# Reading a nanobody interface through its substitutions

The target is the Na+-translocating membrane potential-generating system MpsC domain-containing protein from Paenibacillaceae.

Target sequence: MMIAKGNEMTELKKLLSRFYNEVNKEIYGFGVNQLKISIEDNIIHFLVKHQRIVALKALELRHASTKLAVDHALHSEFKLRFLEKVEAETDLKVVSILRDYDPSTEWASTLAILE

Starting nanobody sequence: QVQLVESGGGLVQPGGSLRLSCAASGSIRVLSAMGWYRQAPGKQRELVAHITTFGYTEYADSVKGRFTISRDNAKNTVYLQMNSLKPEDTAVYYCNEERIGLRPLVSGSRSSDTSWGQGTQVTVSS

In silico complex, binder last:
Amino acid sequence: MMIAKGNEMTELKKLLSRFYNEVNKEIYGFGVNQLKISIEDNIIHFLVKHQRIVALKALELRHASTKLAVDHALHSEFKLRFLEKVEAETDLKVVSILRDYDPSTEWASTLAILE
Amino acid sequence: QVQLVESGGGLVQPGGSLRLSCAASGSIRVLSAMGWYRQAPGKQRELVAHITTFGYTEYADSVKGRFTISRDNAKNTVYLQMNSLKPEDTAVYYCNEERIGLRPLVSGSRSSDTSWGQGTQVTVSS
């Protein structure tokens, strides 16, 4: 087994950036901004900024519980689709995806733990 | 599992050229390298050239400038263009596919990390 060099790491990050953008467009309607990908051992961390769905902003005051449920469902759907895309298009095996999104600042953190 | 089929070997005079092909079928790793090793009688198998899925190449010093490895991702096929062949290039040439990992495995390598073809003979003789 060979170990990835700087060139392979750079190309892997480009590939993962494309996957992240594609899934984000599918779910939130937009690509992402300021995406930074860090790889250390079996951990890949994605730090990114992306827009909220405009309709969810309209629900904040009078429909908060519905907005929270929709936010949770979109969050879960992102994790599932991203996992599926990585495993379908690479030989990486994902043990867990940990993710949080702060809609007030539009920052998201996604951490993929590999075997 | 990747299945590898080599072709293009044969007998050639010194200074001649050959082009080896290696077609891969089955599940191909995105983080992998395909390449060529050679083994002459009584010698250890040695790297000739490899190319990663992303197109980065490495060559043995003894073949730099004479051999060119290339990859056709649409056909999942790797080619070795061998020019200016010398008698010392005589060997069985093996295609392989080898996993690229992000970190060293604690328990060492696994047999599933590498797949080998059956080999093709290249003979450079007058």

Every structure and outcome here comes from computed predictions of the interface, not from measurements.

## CDR1, CDR3 and the target's loops

Does the mutant with isoleucine in place of Leu31, arginine in place of Gly101 and tyrosine in place of Arg103 push predicted affinity up or down?

Result: Far down, and the starting nanobody remains the working design. There, Leu31 grazes target Leu12, Asp91 and Leu92, Gly101 makes backbone hydrogen bonds with target Met2 and Ala4, and Arg103 rests against target Asp91's fellow acidic loop residue, Asp41, and its neighbour Asn42. The mutant cannot be placed reliably. Crowding the paired backbones or removing a positive charge near target Asp41 may contribute.

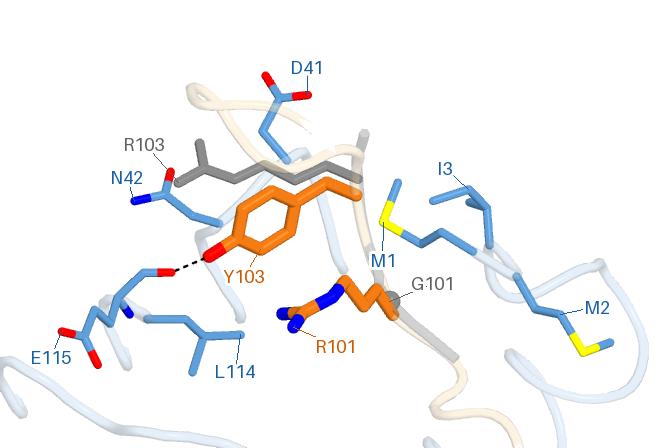
Binder Arg103 to tyrosine and Gly101 to arginine, with old side chains gray, new ones orange and target residues, including Met2, Asp41 and Asn42, blue. The close-ups each come from a single predicted structure, whose polar contacts are dashed; the description keeps to bonds found in a majority of the models.

With valine in place of both Leu31 and Leu105, is the binder predicted to hold the target any differently?

Result: Yes, it loses much of its hold, and the mutant is dropped. Leu31 lightly touches a patch around target Leu12 and Leu92, while Leu105 lies against target Met1. Valine is shorter and branches nearer the backbone, so it may not reach these nonpolar partners, but there is no dependable pose to check.

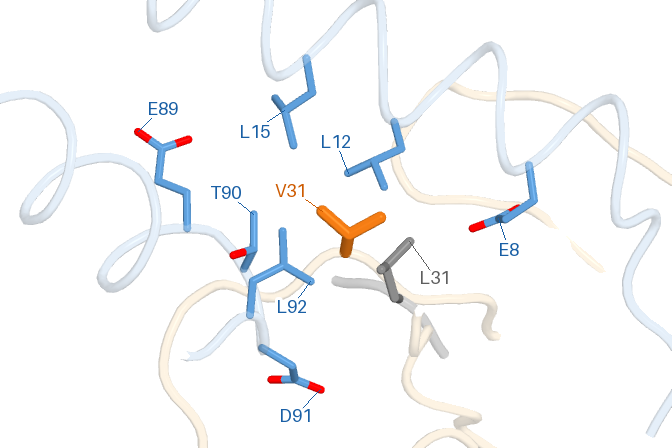
Binder Leu31 to valine, with target Leu12, Asp91 and Leu92.

Is the mutant with arginine in place of Ile100 and threonine in place of Val106 worth pursuing for binding?

Result: Yes, it is predicted to bind better and becomes the working design. Arg100 keeps isoleucine's contacts with target Met2 and Ala4 and adds a salt bridge to target Glu8, though it approaches the like charge of target Lys5. Binder Leu31 gains target Ala4, while binder His50 and Glu98 let go of target Met2 and Met1, respectively. Position 106 has no steady contact before or after, so the salt bridge is a plausible explanation, but neither substitution is tested alone.

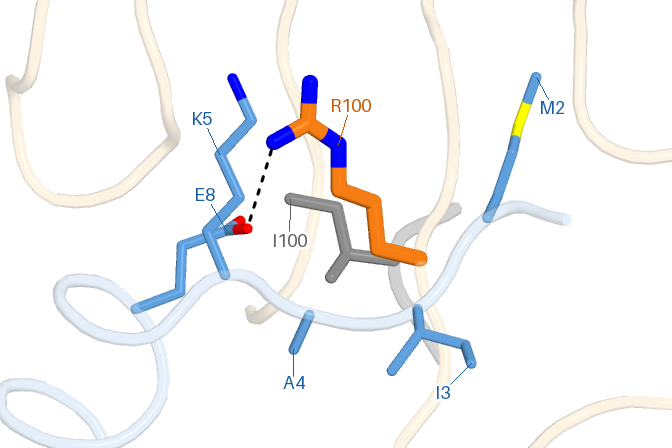
Binder Ile100 to arginine, with target Met2, Ala4, Lys5 and Glu8.

## Along the target's N-terminal segment

Is phenylalanine in place of Tyr56, with aspartate in place of Glu58, bad news for binding?

Result: Yes, predicted binding suffers badly, and the working design stands. Tyr56 lies against target Asn7 and Glu11 and hydrogen bonds to the latter, while Glu58 forms a salt bridge with target Lys5. Phenylalanine lacks the hydroxyl, and aspartate has less reach. Disturbing both polar links may be too much for this particular arrangement, although the mutant's placement is too uncertain to tell.

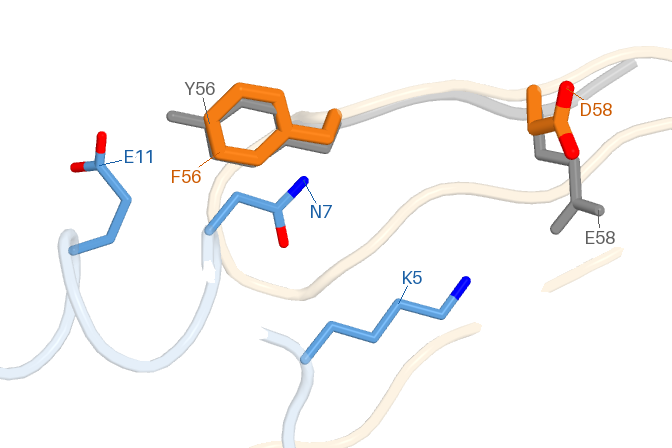
Binder Tyr56 to phenylalanine and Glu58 to aspartate, laid onto the earlier pose, with target Lys5, Asn7 and Glu11.

Is predicted binding worse or better with proline in place of Glu58 and isoleucine in place of Pro104?

Result: Much worse, so neither is kept. Proline cannot reproduce Glu58's salt bridge to target Lys5, and isoleucine replaces the ring that sits against target Ile3. No convincing pose emerges. Because proline restricts the backbone, adding one and removing another could also reshape both binder loops.

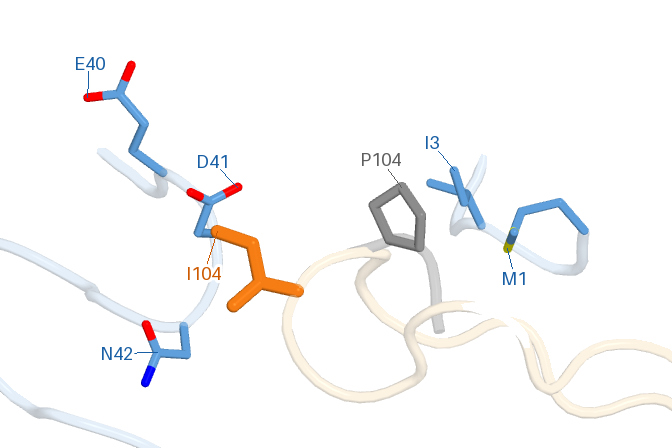
Binder Pro104 to isoleucine, laid onto the earlier pose, with target Met1, Ile3 and Asp41.

Does glycine in place of Tyr56, with alanine in place of Gly101, leave the target bound more firmly than the working design does?

Result: No, less firmly in the prediction, and the mutant is set aside. Gly56 loses tyrosine's contacts with target Asn7 and Glu11. Ala101 preserves the backbone hydrogen bonds to target Met2 and Ala4 and adds contact with target Met1, while binder Arg100 settles against target Glu8. The missing aromatic side chain may outweigh these gains.

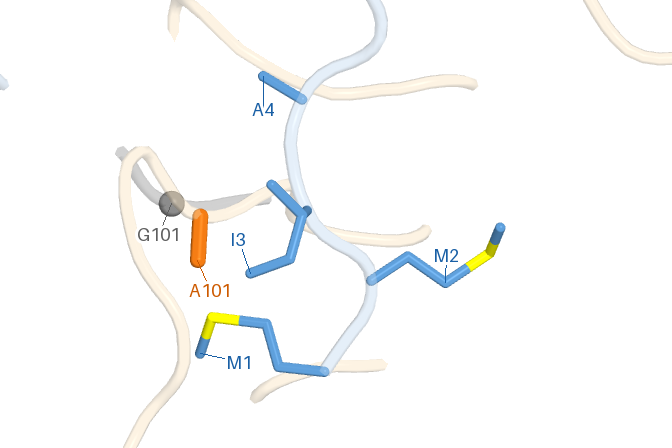
Binder Gly101 to alanine, with target Met1, Met2, Ile3 and Ala4.

Does predicted affinity rise or fall with isoleucine in place of Gly101 and phenylalanine in place of Arg110?

Result: It falls sharply, and the working design stays. Gly101 pairs with the target backbone at Met2 and Ala4, and Arg110 leans on target Met1. While those backbones lie together, a branched side chain at 101 may be hard to fit. The mutant has no reliable pose, however, and the new ring at 110 could equally be responsible.

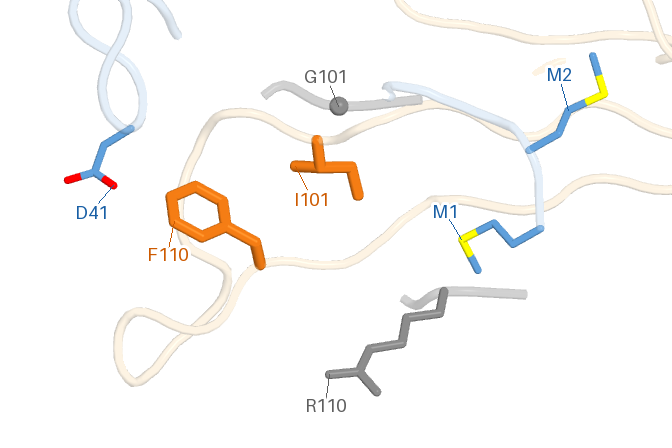
Binder Gly101 to isoleucine and Arg110 to phenylalanine, with target Met1, Met2 and Asp41.

If we put lysine in place of Leu102 and serine in place of Arg110, does the modelled hold change?

Result: Yes, it weakens greatly, and both are discarded. Leu102 nestles against target Met9 and Ile39, a nonpolar surface that probably suits a charged lysine poorly. Serine may also be too short to replace Arg110 against target Met1. Both ideas rest on the old contacts, since the mutant's position is unresolved.

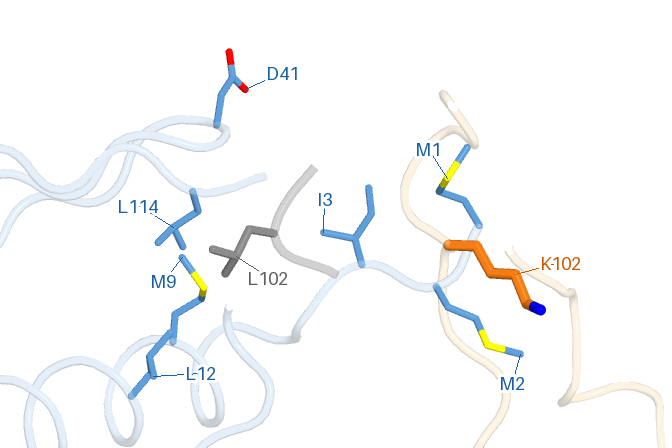
Binder Leu102 to lysine, laid onto the earlier pose, with target Met9, Leu12 and Leu114.

## The first helix and its neighbouring loops

Is it worth pursuing leucine in place of Ile28, histidine in place of Leu31 and aspartate in place of Arg99?

Result: No, this mutant is predicted to bind far worse. Ile28 and Arg99 only brush target Asp91 and Met2, respectively, whereas Leu31 sits against target Ala4 and Leu12. Polar histidine may suit that patch poorly, and reversing the charge at 99 may unsettle CDR3. No trustworthy pose separates these possibilities.

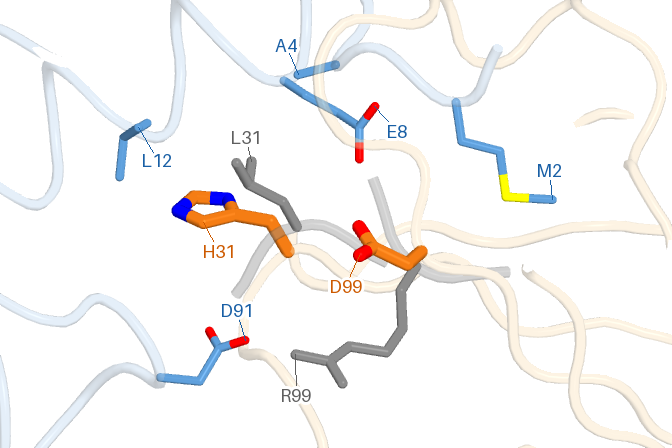
Binder Leu31 to histidine and Arg99 to aspartate, laid onto the earlier pose, with target Met2, Ala4 and Leu12.

Does phenylalanine in place of Ile28, with isoleucine in place of Arg100, spell trouble for binding?

Result: Yes, predicted binding drops steeply, so the working design is retained. Phe28 only skims target Glu89 and Asp91, adding little to isoleucine's light contact. Ile100 keeps target Ala4 but loses Met2 and the salt bridge to Glu8. Binder Thr52 and Arg103 gain hydrogen bonds to target Glu8 and Asn42, respectively, while binder Gly101 loses its bond to target Ala4. This supports a role for the Arg100 salt bridge without isolating it.

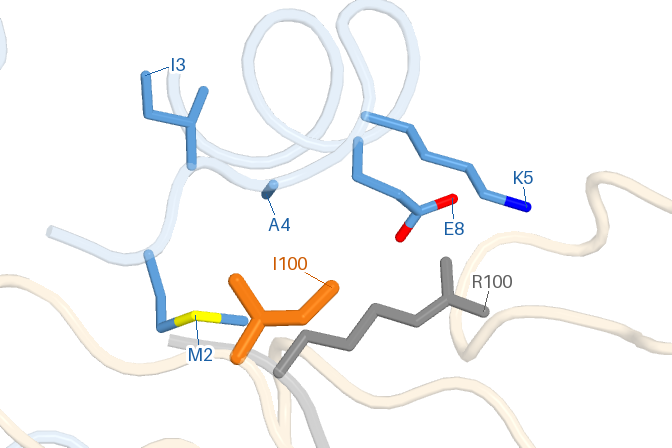
Binder Arg100 to isoleucine, with target Met2, Ala4 and Glu8.

Is binding expected to be better or worse with tyrosine in place of Phe54 and proline in place of Arg103?

Result: Far worse, and neither goes forward. Phe54 covers target Glu11 and Leu12, and Arg103 lies along target Asp41 and Asn42, hydrogen bonding to the latter. A hydroxyl could be costly to bury against the helix, and proline has neither arginine's reach nor its hydrogen bond donors. The mutant's own contacts cannot be established.

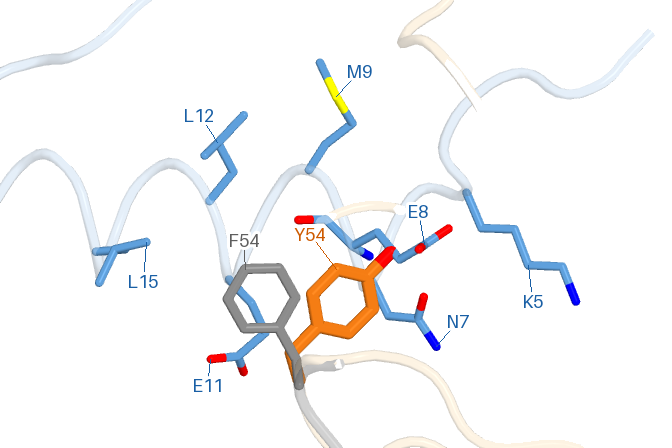
Binder Phe54 to tyrosine, laid onto the earlier pose, with target Glu11, Leu12 and Leu15.

Is the target held more firmly with serine in place of Arg29 and glutamate in place of Pro104?

Result: No, the computed hold is weaker, and the working design stands. Ser29 hydrogen bonds to target Asp91, where arginine had rested, and Glu104 gives up proline's contact with target Ile3. The binder shifts, bringing its Tyr56, Glu58 and Leu102 against target Glu8, Met1 and Asn42, respectively. These gains apparently fail to offset the losses, which include Glu58's salt bridge to target Lys5 and Leu31's contact with target Ala4.

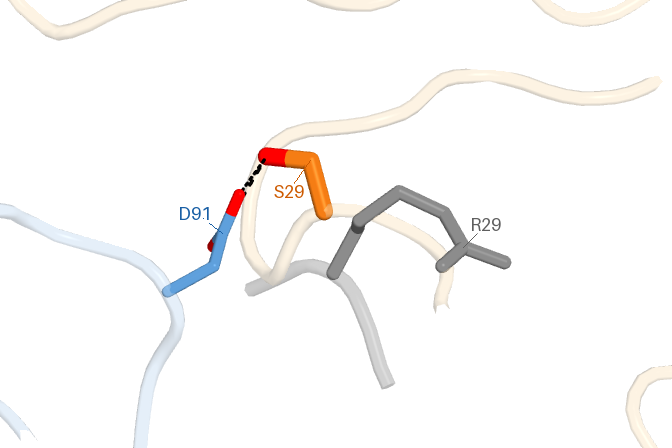
Binder Arg29 to serine, with target Asp91.

Does predicted affinity move up or down with phenylalanine in place of Tyr56, glutamate in place of Pro104 and phenylalanine in place of Leu105?

Result: Up, and this mutant becomes the working design. Leu105 hardly reached target Met1, but Phe105 lies against target Glu8, Met9 and Leu12 on the helix. Phe56 gives up the hydrogen bond to target Glu11, yet keeps contact with target Asn7 and Glu11 and adds Ile3 and Glu8. Glu104 again leaves target Ile3 and has no steady partner.

The binder shifts here too: its Glu58 trades target Lys5 for Met1, its Thr52 reaches target Ile3, and its Arg100 no longer sits near the like charge of target Lys5. Phe56 and Glu104 have each appeared in weaker mutants, so the broad nonpolar contact of Phe105 is a tempting explanation, but the three may depend on one another.

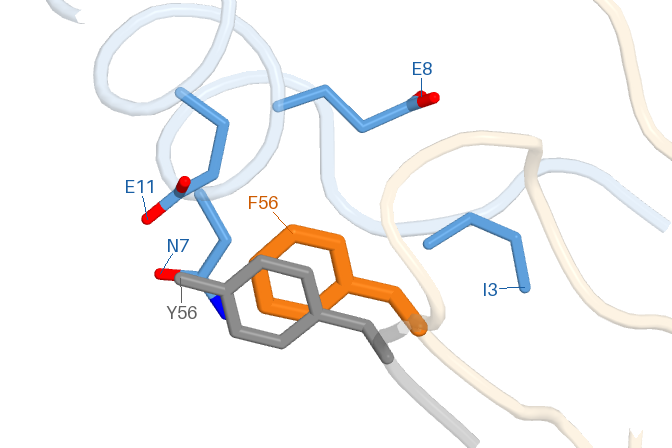
Binder Tyr56 to phenylalanine, with target Ile3, Asn7, Glu8 and Glu11.

## The binder's loops around target Glu8, Leu12 and Asp41

With proline in place of Thr52 and leucine in place of Arg100, does the binder hold on any differently?

Result: Yes, its predicted hold is far weaker, and the mutant is dropped. Thr52 sits against target Ile3 and Glu8, whereas Pro52 only grazes the latter. Leu100 finds target Ile3 but cannot form the salt bridge to Glu8. Binder Phe56 also loses target Glu8 and Glu11, and binder Leu31 loses target Leu12, suggesting that the original pair helps seat the binder on the helix.

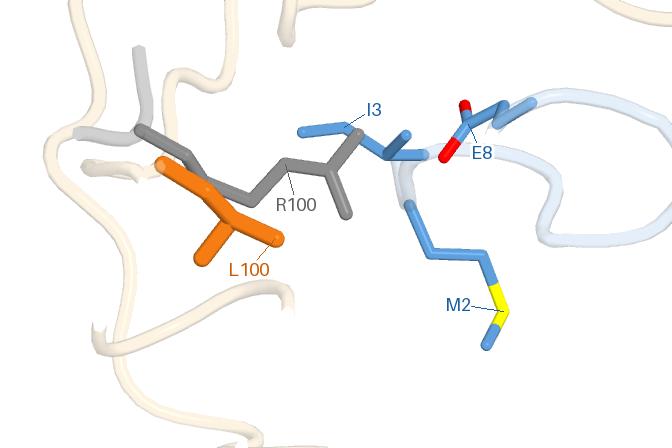
Binder Arg100 to leucine, with target Met2, Ile3 and Glu8.

Is arginine in place of Thr106, with proline in place of Ser107, worth taking further?

Result: No, predicted binding is much worse. In the working design, Thr106 now rests against target Glu40 and Asp41, hydrogen bonds to the latter's backbone, and uses its own backbone to bond with target Lys5. Ser107 just brushes that lysine. Neither replacement keeps a steady contact, and binder Phe105 loses target Leu12. A long side chain beside a rigid proline may prevent this stretch from lying close to the target.

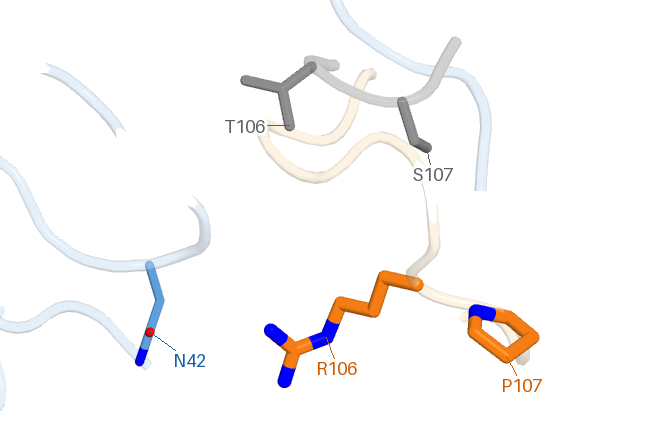
Binder Thr106 to arginine and Ser107 to proline, with the old binder laid onto the new pose and target Asn42 drawn.

Is tyrosine in place of Leu31, with arginine in place of Ser109, bad news for the interface?

Result: Yes, modelled binding suffers heavily, and neither is kept. Leu31 meets target Leu12, while Ser109 scarcely touches target Met2. Both replacements are larger and might crowd the interface, though the mutant cannot be positioned with confidence. The outcome fits a preference for leucine's shape at 31, but that position has not been changed alone.

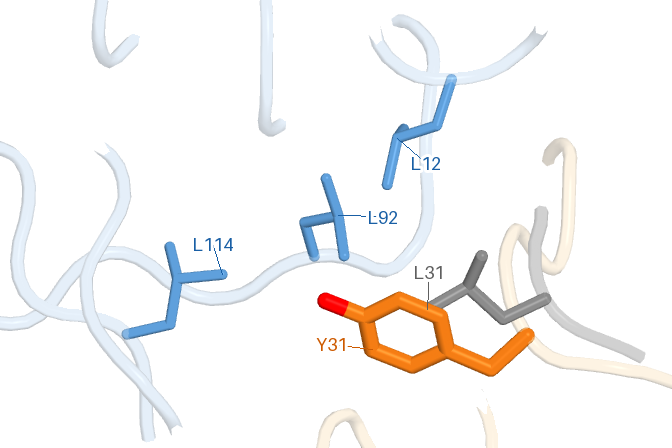
Binder Leu31 to tyrosine, with target Leu12, Leu92 and Leu114.

Is computed binding worse or better with isoleucine in place of Phe54, proline in place of Arg100 and valine in place of Phe105?

Result: Far worse, leaving the working design unchanged. Phe54 covers target Glu11, Leu12 and Leu15, Phe105 covers target Glu8, Met9 and Leu12, and Arg100 pairs with target Glu8. Removing two rings and a salt bridge probably strips away much of the contact with the helix. With no credible pose, the loss cannot be divided among them.

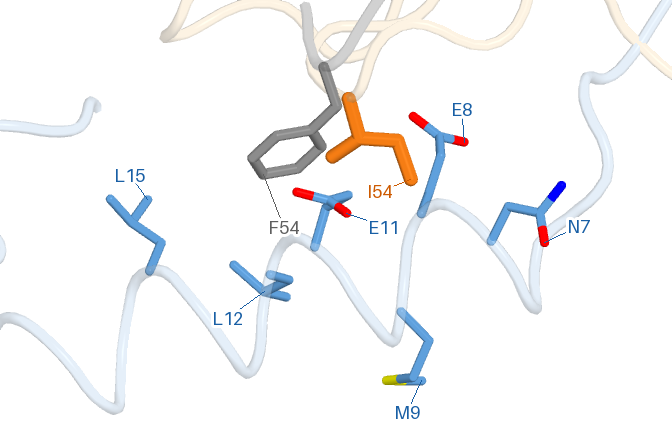
Binder Phe54 to isoleucine, laid onto the earlier pose, with target Glu11, Leu12 and Leu15.

Does aspartate in place of Glu58, with threonine in place of Gly101, leave the target more firmly bound?

Result: Yes, more firmly by prediction, and both join the working design. Glu58 rested against target Met1, whereas Asp58 only brushes target Met2, and position 101 has no steady contact before or after. These contacts do not explain the gain. Both positions may have become more tolerant once the earlier shift freed them from their salt bridge and backbone pairing.

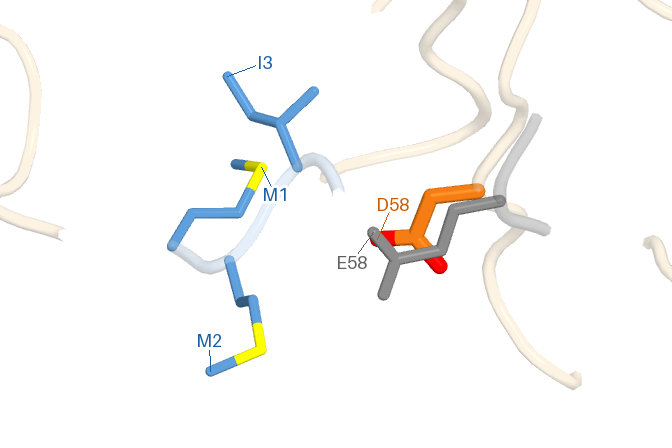
Binder Glu58 to aspartate, with target Met1, Met2 and Ile3.

## What this target wants from a binder

This last working design is the best overall. It differs from the start at Phe56, Asp58, Arg100, Thr101, Glu104, Phe105 and Thr106, and is predicted to bind far better, with moderate confidence in its interface.

Final sequence: QVQLVESGGGLVQPGGSLRLSCAASGSIRVLSAMGWYRQAPGKQRELVAHITTFGFTDYADSVKGRFTISRDNAKNTVYLQMNSLKPEDTAVYYCNEERRTLREFTSGSRSSDTSWGQGTQVTVSS

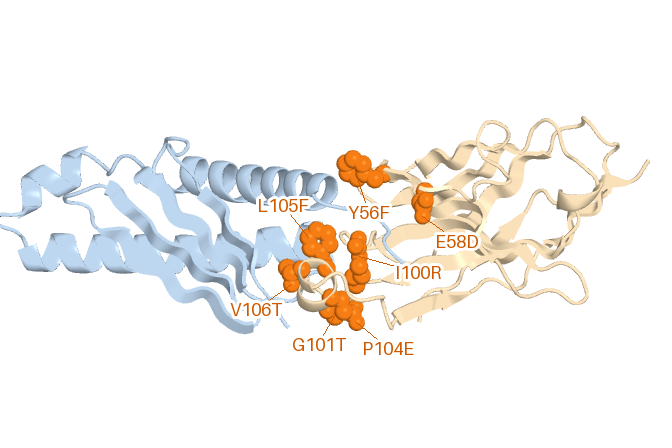
The final complex, with the target pale blue, the binder pale orange and the side chains that differ from the start as orange spheres.

The predictions favor aromatic side chains and a positive charge against the target's first helix. Binder Phe54, Phe56 and Phe105 together cover target Asn7, Glu8, Met9, Glu11 and Leu12, while Arg100 forms a salt bridge with target Glu8 and the compact Thr52 fits against target Ile3 and Glu8.

Beside the helix, they favor a nonpolar Leu102 against target Ile39, Ile44 and Leu114, with two partners for target Asp41: Arg103 for its charge and Thr106 for its backbone. Binder Arg29, Val30 and Leu31 line the target loop from Thr90 to Leu92.

The predictions disfavor mutants that replace binder Leu31 or Arg100, remove the rings facing the helix, put a charge at 102 or introduce proline into CDR2 or CDR3. Because the substitutions always come in groups, these preferences are inferences. They also depend on context: Phe56 and Asp58 together sharply weaken predicted binding in an earlier design, yet both belong to the best one.